The target is an antitoxin Xre/MbcA/ParS-like toxin-binding domain-containing protein from Pseudomonadota.

Target sequence: MTENFAVQYSKVLKRATQVLGSREAAERWMAAPALGLERRRPIDMLSNAEDLEVLETFLGRIEYGVYH

Starting nanobody, numbered sequentially along the chain: QVQLQESGGGLVQPGSSLRLSCAASGFTFSDYDMHWVRQAPGKGPEWVSIILRFLGATNYATSVKGRFSISRDNPSKTLYLQMNSLRPEDSAVYYCARPRGGFFVSSNLLGALDYRGQGTQVTVSS

This is the structural model for those sequences.
């Protein structure tokens, strides 16, 4: 079931805050093109399940590297 | 004290344009993402658009994408919504909002917004 922008924005921002270490870091990440996302901005990737999976995988790679 | 004052609404014909303004005071405007939300009679609130505090990045509800444009002017502490190709279903009271403190307290974006203004009425009559 596709969730609206509001729900996905809140979920992804919370997750990114945990992974990146601060809300400000997560907000900057949300707004900026990232090379690891083919220069897409995370805020543009919240509208479908495929893009959300890409974002979760991206954040998981960062988190995995930090803890392992 | 945090204040938000919306203006620029009116009664217009379909296909018309309007530009809404939101004058902010009582807080550091440039530190906040800002949103537009609208509410039609007998309906729940509907999120319209966001502009982030960083890089001016924006996003829109599918129903308005391509027709509406959100912008901000941090020196004048003003948020804007340019509304083009207006339709009767766009009729609503429009509110600007900032995120509440403690963003992670709520998992619902609409419930995480701080509404302080009276709103501005937009009526598009066929």
């Amino acid at each position: 079931m596709t969730e609206n922008f509001a729900v996905q924005y809140s979920k992804v921002l919370k997750r990114a805050t945990q992974v990146l270490g601060s809300r400000e870091a997560a907000e900057r990440w949300m707004a900026a093109p990232a090379l690891g996302l083919e220069r897409r901005r995370p805020i543009d990737m919240l509208s479908n399940a495929e893009d959300l999976e890409v974002l979760e995988t991206f954040l998981g790679r960062i988190e995995y590297g930090v803890y392992h | 004290q945090v204040q938000l004052q919306e203006s620029g609404g009116g009664l217009v014909q379909p296909g018309s344009s309007l530009r809404l303004s939101c004058a902010a005071s009582g807080f550091t405007f440039s530190d906040y993402d800002m949103h537009w939300v609208r509410q039609a009679p007998g309906k729940g609130p509907e999120w319209v658009s966001i502009i982030l505090r960083f890089l001016g990045a924006t996003n829109y509800a599918t129903s308005v994408k391509g027709r509406f444009s959100i912008s901000r002017d941090n020196p004048s502490k003003t948020l804007y919504l340019q509304m083009n190709s207006l339709r009767p279903e766009d009729s609503a009271v429009y509110y600007c909002a900032r995120p509440r403190g403690g963003f992670f307290v709520s998992s619902n974006l609409l419930g995480a917004l701080d509404y302080r203004g009276q709103g501005t009425q937009v009526t598009v009559s066929s």

All structures and effects on binding described here were predicted by a model, and none was measured at the bench.

## Trial 1: Ile50Asn and Gly102Glu

The binder's Ile50, in CDR2, rested against target Phe5 and Tyr9, while Gly102 in CDR3 grazed target Arg23. Together, Ile50Asn and Gly102Glu were predicted to impair binding severely. No reliable pose emerged. A polar amide probably suits that aromatic surface poorly, though the glutamate may share the blame.

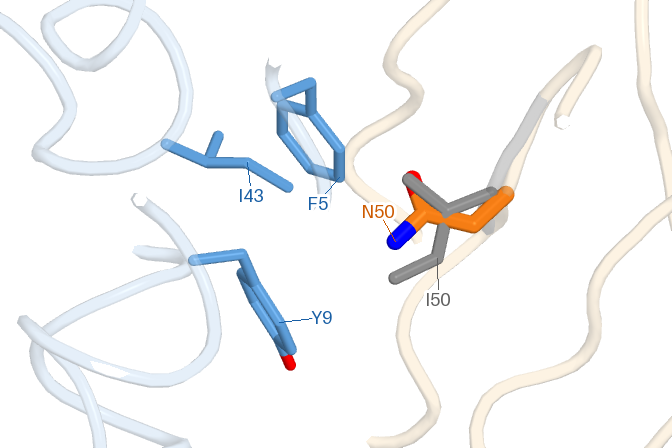
Ile50Asn overlaid on the earlier pose, with the old side chain gray, the new one orange, and target Phe5, Tyr9 and Ile43 blue. Here and below, any dashes link polar atoms that lie close in one sampled model; the discussion ignores those that don't recur across predictions.

## Trial 2: Leu52Tyr and Leu109Val

The starting design remained the template, the best design so far. Leu52Tyr changed a CDR2 residue lying against target Tyr9, Ala31 and Ile43, and Leu109Val shortened a CDR3 contact with target Ala6. The pair came out far behind in the prediction and could not be placed with confidence. Tyrosine may be too bulky for that site.

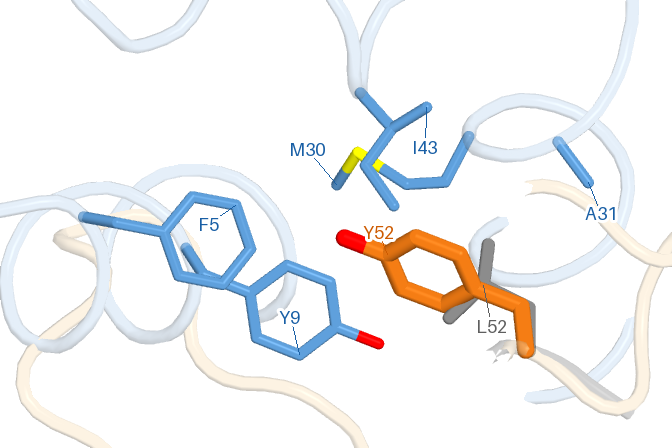
Leu52Tyr overlaid on the earlier pose, among target Tyr9, Met30, Ala31 and Ile43.

## Trial 3: Asn108Leu

Asn108Leu replaced a CDR3 residue that had no lasting contact with the target. The swap was predicted to weaken binding. The leucine only brushed target Ala6, while binder Leu109 lost that alanine and binder Phe103 lost target Leu13. The added hydrophobic group seems to have unsettled the loop.

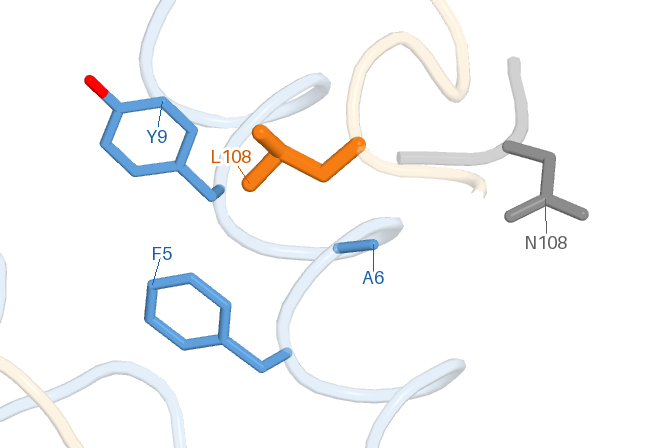
Asn108Leu near target Phe5, Ala6 and Tyr9, with the old binder overlaid on the new pose.

## Trial 4: Ile50Leu and Leu55His

In CDR2, Ile50Leu reshaped the contact with target Phe5 and Tyr9, and Leu55His replaced the leucine covering target Ala31 and Ala32. This variant was far inferior by the score. With no dependable pose, the cause stayed open: either the altered branching or the more polar ring could have spoiled a close hydrophobic fit.

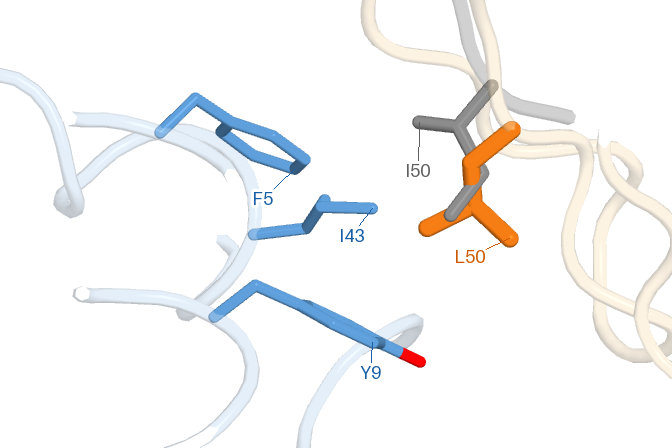
Ile50Leu beside target Phe5, Tyr9 and Ile43.

## Trial 5: Leu55Trp and Ala57Leu

Leu55Trp and Ala57Leu enlarged CDR2 residues that sat on target Ala31, the former also reaching Ala32. The design came out behind in the prediction. Leu57 still met the target's Ala31, but Trp55 found no stable partner. Binder Leu52 lost target Ala31, and binder Asn59 stopped packing against target Ile43, suggesting that the extra bulk displaced its neighbours.

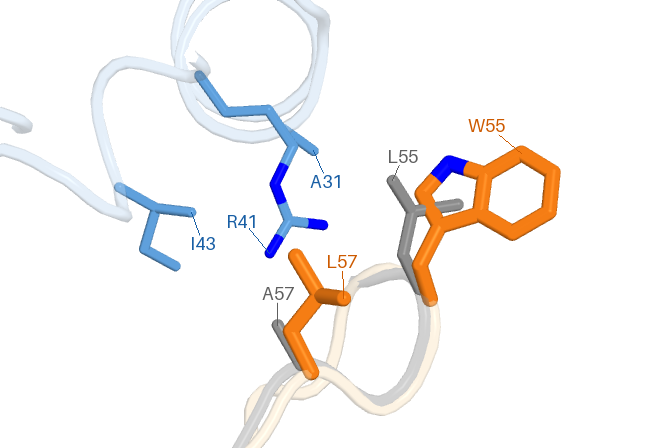
Ala57Leu and Leu55Trp near target Ala31, Arg41 and Ile43, with the old binder overlaid on the new pose.

## Trial 6: Phe54Glu

The CDR2 ring of Phe54 lay across target Glu24, Glu27 and Arg28. Phe54Glu alone was predicted to be highly damaging, and no convincing pose remained. Those charged target side chains have aliphatic stems on which a ring can rest. Glutamate probably gave up that packing and was also repelled by the acidic groups.

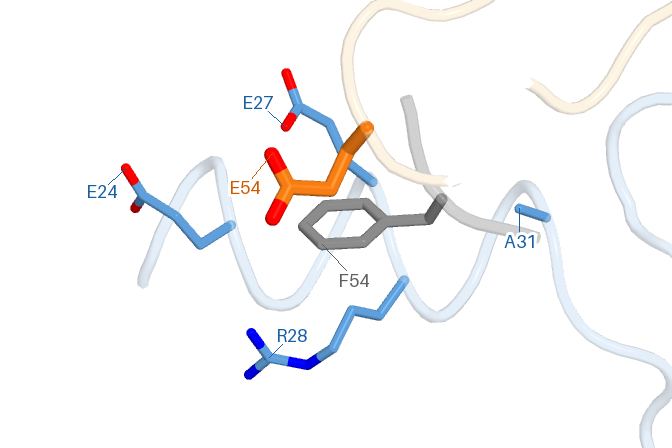
Phe54Glu against target Glu24, Glu27 and Arg28.

## Trial 7: Ser107Asp and Leu113Phe

In CDR3, Ser107 skimmed target Val7, and Leu113 made no consistent contact. Ser107Asp with Leu113Phe was predicted to improve binding, and the variant became the template. In a shifted pose, Asp107 formed a salt bridge with target Lys11, and Phe113 settled on target Ala6. Binder Thr58 gained a backbone hydrogen bond to target Arg41, and binder Val105 reached target Lys11. Both charge pairing and added packing plausibly helped, but neither swap was tested alone.

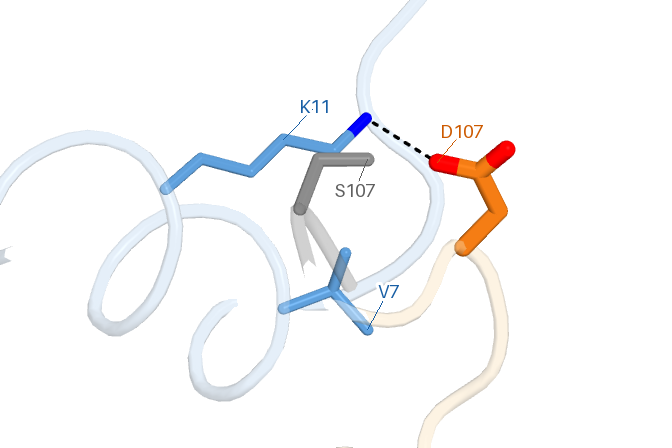
Ser107Asp near target Val7 and Lys11, with the old binder overlaid on the new pose.

## Trial 8: Phe54Ser and Val105Asp

Phe54Ser removed the ring from target Glu24, Glu27 and Arg28, while Val105Asp changed a CDR3 residue touching target Lys11 and Lys14. The result was inferior by the score. Asp105 made a salt bridge with target Lys14, but Ser54 hardly reached target Glu27, and neighbouring CDR2 contacts loosened. The new ion pair apparently could not repay the lost packing.

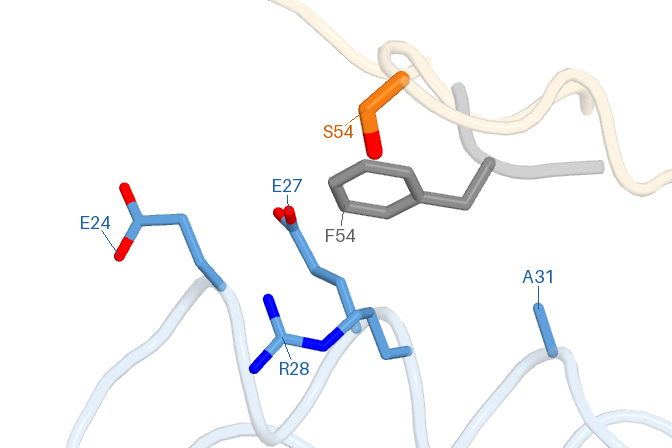
Phe54Ser beside target Glu24, Glu27 and Arg28.

## Trial 9: Leu55Asp

Leu55Asp put a carboxylate where the binder's leucine had covered target Ala31 and Ala32. It was predicted to weaken binding sharply. Aspartate kept only a glancing contact with target Ala31, and binder Leu52 lost target Met30. Alanine methyl groups offer a charge nothing in exchange for its water, which likely explains the penalty.

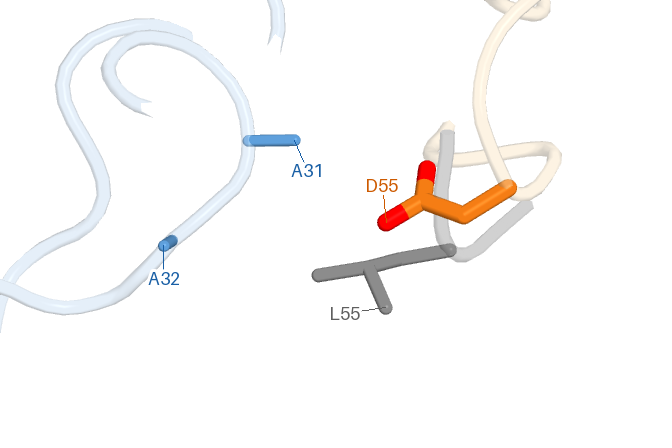
Leu55Asp next to target Ala31 and Ala32.

## Trial 10: Asn59Ile and Leu109Ile

Asn59 in CDR2 touched target Phe5 and Ile43 and hydrogen-bonded to the latter's backbone, while binder Leu109 now lay against target Asn4. Asn59Ile with Leu109Ile came out far behind in the prediction. Ile59 kept the packing without the hydrogen bond, Ile109 just grazed target Val7, and CDR2 lost contacts along target Met30 to Ala32. The amide may have helped hold that loop in register.

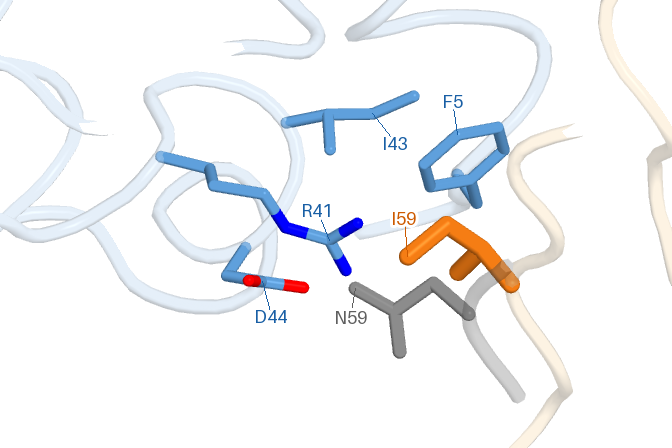
Asn59Ile among target Phe5, Arg41, Ile43 and Asp44.

## Trial 11: Phe104Ser

Phe104 in CDR3 had originally leaned on target Lys14 and Thr17, but had no steady partner in the current template. Phe104Ser was predicted to be advantageous and was carried forward. Serine made no persistent contact either. However, binder Asp33, His35 and Pro99 closed around target Tyr9 as binder Leu52 left it. The benefit was presumably indirect, with removal of an idle ring letting the loops reseat.

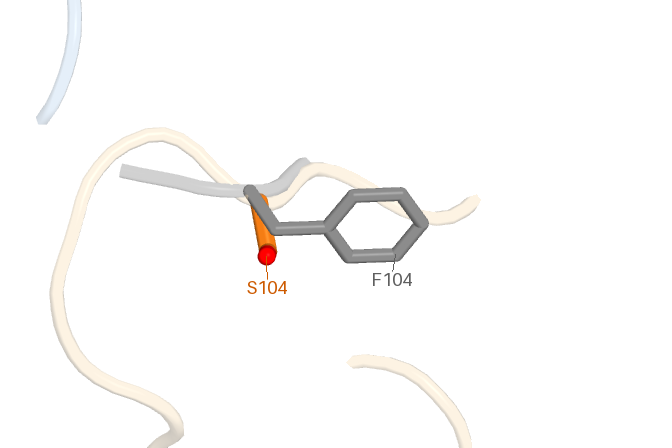
Phe104Ser, with no target residue near enough to be drawn.

## Trial 12: Ala57Ile and Gly101Asn

Ala57Ile enlarged the binder's contact with target Ala31, and Gly101Asn added a side chain where CDR3 brushed target Arg23. The combination was far inferior by the score. Ile57 additionally reached target Ile43, and Asn101 stayed marginal. Binder Ile50 lost target Ile43, while binder Asp33 and His35 stopped packing against target Tyr9. Isoleucine may have won its contact at its neighbours' expense.

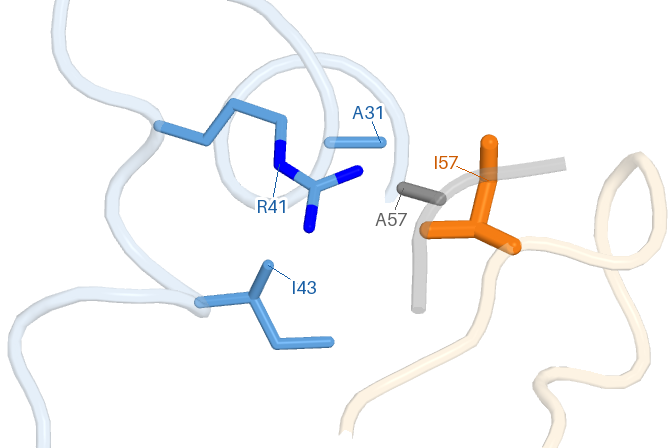
Ala57Ile near target Ala31, Arg41 and Ile43.

## Trial 13: Ala57Ile and Pro99Asp

Ala57Ile, over target Ala31, was next paired with Pro99Asp, at a CDR3 position flanking target Tyr9. These swaps were predicted to impair binding greatly. Ile57 again took target Ile43 from binder Ile50, and Asp99 scarcely met the tyrosine. Binder Asp33 gained a salt bridge to target Arg23, but crowding and lost packing probably outweighed it.

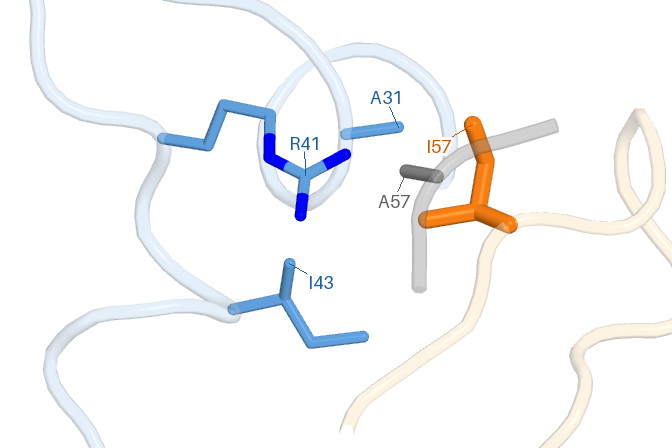
Ala57Ile in this variant, beside target Ala31, Arg41 and Ile43.

## Trial 14: Phe54Glu and Leu109Tyr

Phe54Glu again replaced the ring on target Glu24, Glu27 and Arg28, while Leu109Tyr enlarged a residue now only skimming target Ala6 and Val7. The prediction put this design far behind, with no trustworthy pose. Glutamate had been enough to do that in an earlier template, so little could be inferred about the tyrosine.

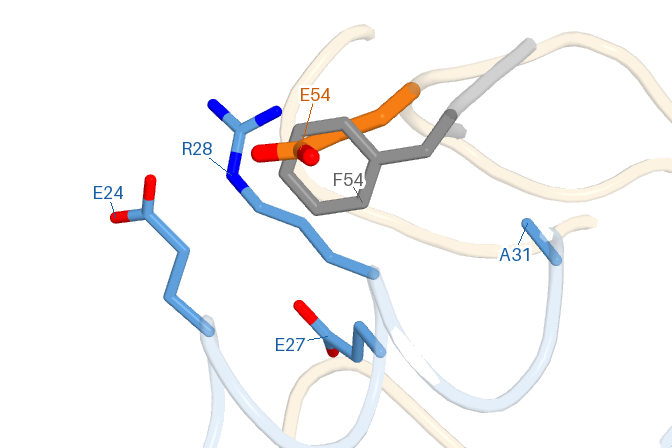
Phe54Glu overlaid on the earlier pose, facing target Glu24, Glu27 and Arg28.

## Trial 15: Leu109Val and Gly111Asp

Leu109Val trimmed the light CDR3 contact with target Ala6 and Val7, and Gly111Asp altered a position with no regular partner. The pair was predicted to strengthen binding and entered the template. Val109 lightly touched target Asn4, Ala6 and Val7, while Asp111 stayed unengaged.

Elsewhere, framework Trp47 gained target Ala6. Binder Phe103 picked up target Ser10 and Leu13, giving up Thr17 and a backbone hydrogen bond to Lys14. The swapped residues' own contacts did not explain the gain. Valine's presence here suggests that Leu52Tyr was the problem in trial 2, although the templates differed.

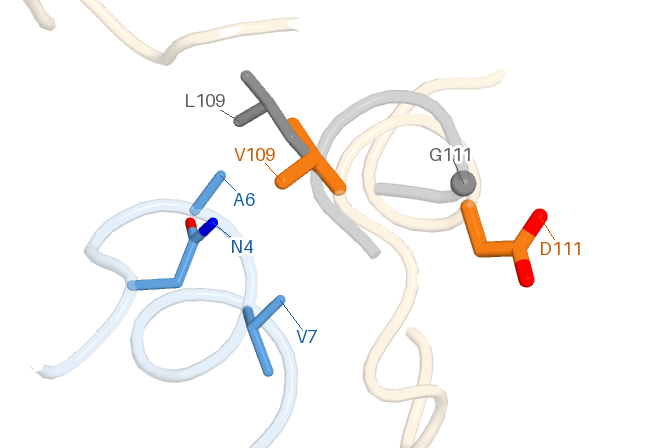
Leu109Val and Gly111Asp with target Asn4, Ala6 and Val7.

## Trial 16: Gly101Arg and Ser104Ile

Binder Gly101 now made a backbone hydrogen bond to target Arg23, and binder Ser104 bonded to target Lys11, backbone to backbone. Gly101Arg with Ser104Ile was predicted to be damaging. Both bonds disappeared, Arg101 lay against the like-charged target Arg23, and binder Phe103 lost target Ser10, Leu13 and Arg23. Repulsion or a changed backbone preference could have moved the loop.

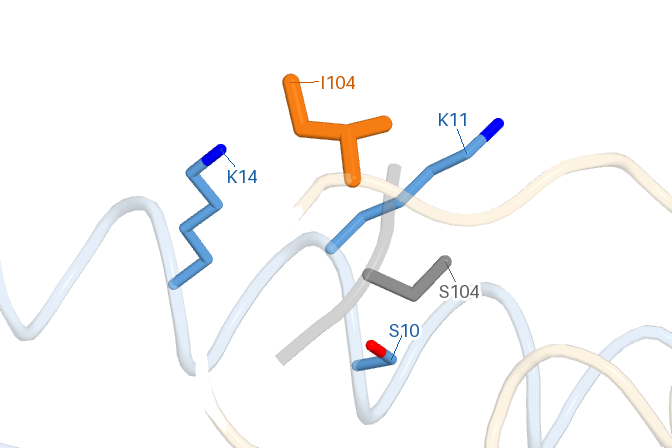
Ser104Ile near target Ser10, Lys11 and Lys14.

## Trial 17: Asp33Ile and Ser104Arg

Asp33 in CDR1 touched and hydrogen-bonded to target Tyr9, close to the like-charged target Glu27. Asp33Ile was combined with Ser104Arg, at the backbone link to target Lys11. By the score, the variant was far inferior. Ile33 kept only the packing, Arg104 had no stable contact, and binder His35 and Pro99 left the tyrosine. The hydrogen bonds seemingly mattered more than relieving the repulsion.

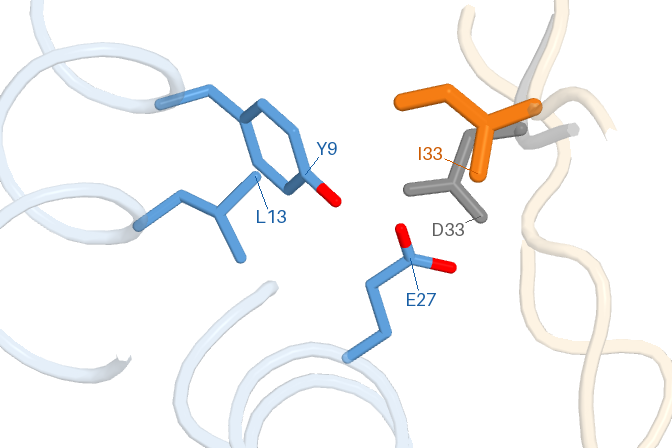
Asp33Ile beside target Tyr9, Leu13 and Glu27.

## Trial 18: Asn59Gly and Gly101Ser

Asn59Gly removed the side chain linking CDR2 to target Phe5 and the Ile43 backbone, and Gly101Ser changed the residue bonded to target Arg23. Binding was predicted to weaken greatly. Both positions kept only faint contacts, the pose shifted, and binder Asp33 and His35 lost target Tyr9. Losing anchors in both loops may have let the nanobody slide.

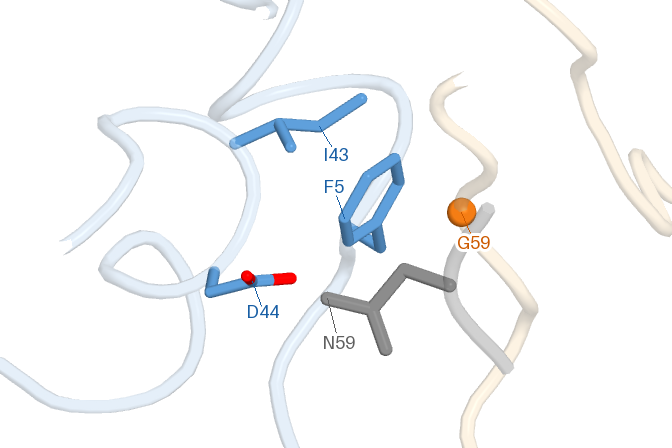
Asn59Gly near target Phe5, Ile43 and Asp44.

## Trial 19: Leu52Phe and Arg53Asn

In CDR2, Leu52 nestled among target Met30, Ala31 and Ile43, and Arg53 formed a salt bridge with target Glu27. Leu52Phe with Arg53Asn came out far behind in the prediction. Phe52 kept the leucine's partners and added target Glu27, but the salt bridge vanished and binder Phe54 lost target Glu24 and Glu27. Lost charge pairing, crowding by the new ring, or both could be responsible.

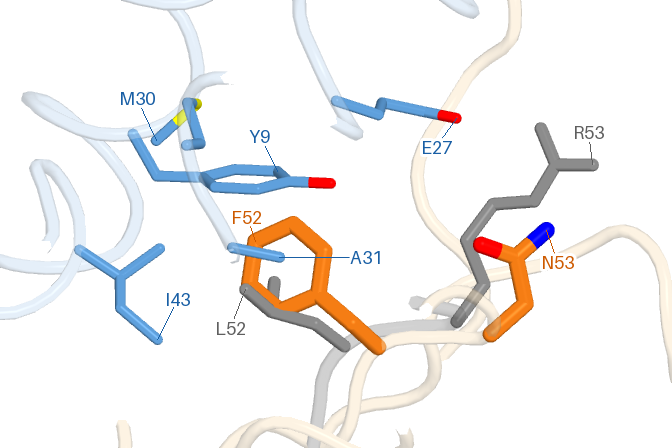
Leu52Phe and Arg53Asn among target Glu27, Met30, Ala31 and Ile43.

## The best design

The template from trial 15 was the best overall and came out far ahead of the start in the prediction. It carried Phe104Ser, Ser107Asp, Leu109Val, Gly111Asp and Leu113Phe, all in CDR3.

Final sequence: QVQLQESGGGLVQPGSSLRLSCAASGFTFSDYDMHWVRQAPGKGPEWVSIILRFLGATNYATSVKGRFSISRDNPSKTLYLQMNSLRPEDSAVYYCARPRGGFSVSDNVLDAFDYRGQGTQVTVSS

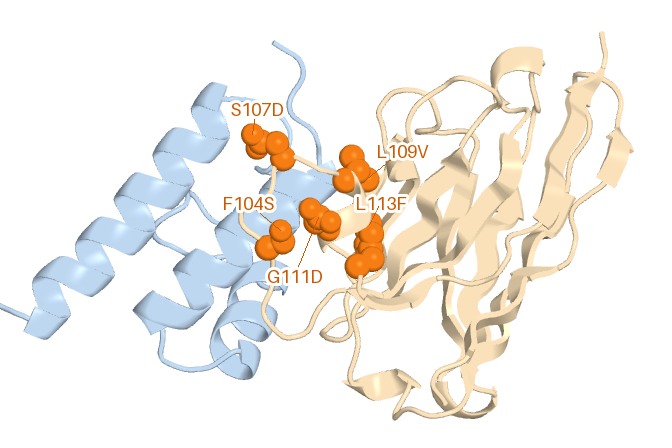
The whole final complex, with the target pale blue, the binder pale orange, and side chains that differ from the start as orange spheres.

## What this target wants

The predictions favored a closely fitted hydrophobic face, with binder Trp47, Ile50, Leu52 and Leu55 covering the target patch of Phe5, Tyr9, Met30, Ala31, Ala32 and Ile43, and a small residue at binder position 57. They also favored an aromatic ring at binder position 54, lying across target Glu24, Glu27 and Arg28.

Around that face, the preferred polar residues each had a specific partner. Binder Asp33 hydrogen-bonded to target Tyr9, and binder Asn59 to the target's Ile43 backbone. Binder Arg53 and Asp107 paired with target Glu27 and Lys11, respectively. In CDR3, the best model had small residues at 101 and 104 making backbone hydrogen bonds, with Phe103 against target Tyr9 and Leu13, and binder Phe113 on target Ala6.

Single swaps argued most clearly against acidic residues at binder positions 54 and 55, and also against leucine at 108 and phenylalanine at 104. Paired swaps argued, less directly, against changing Ile50, adding bulk at 52, 57 or 101, and removing the polar groups at 33, 53 or 59. In these predictions, a new contact seldom paid when it cost the established CDR2 packing.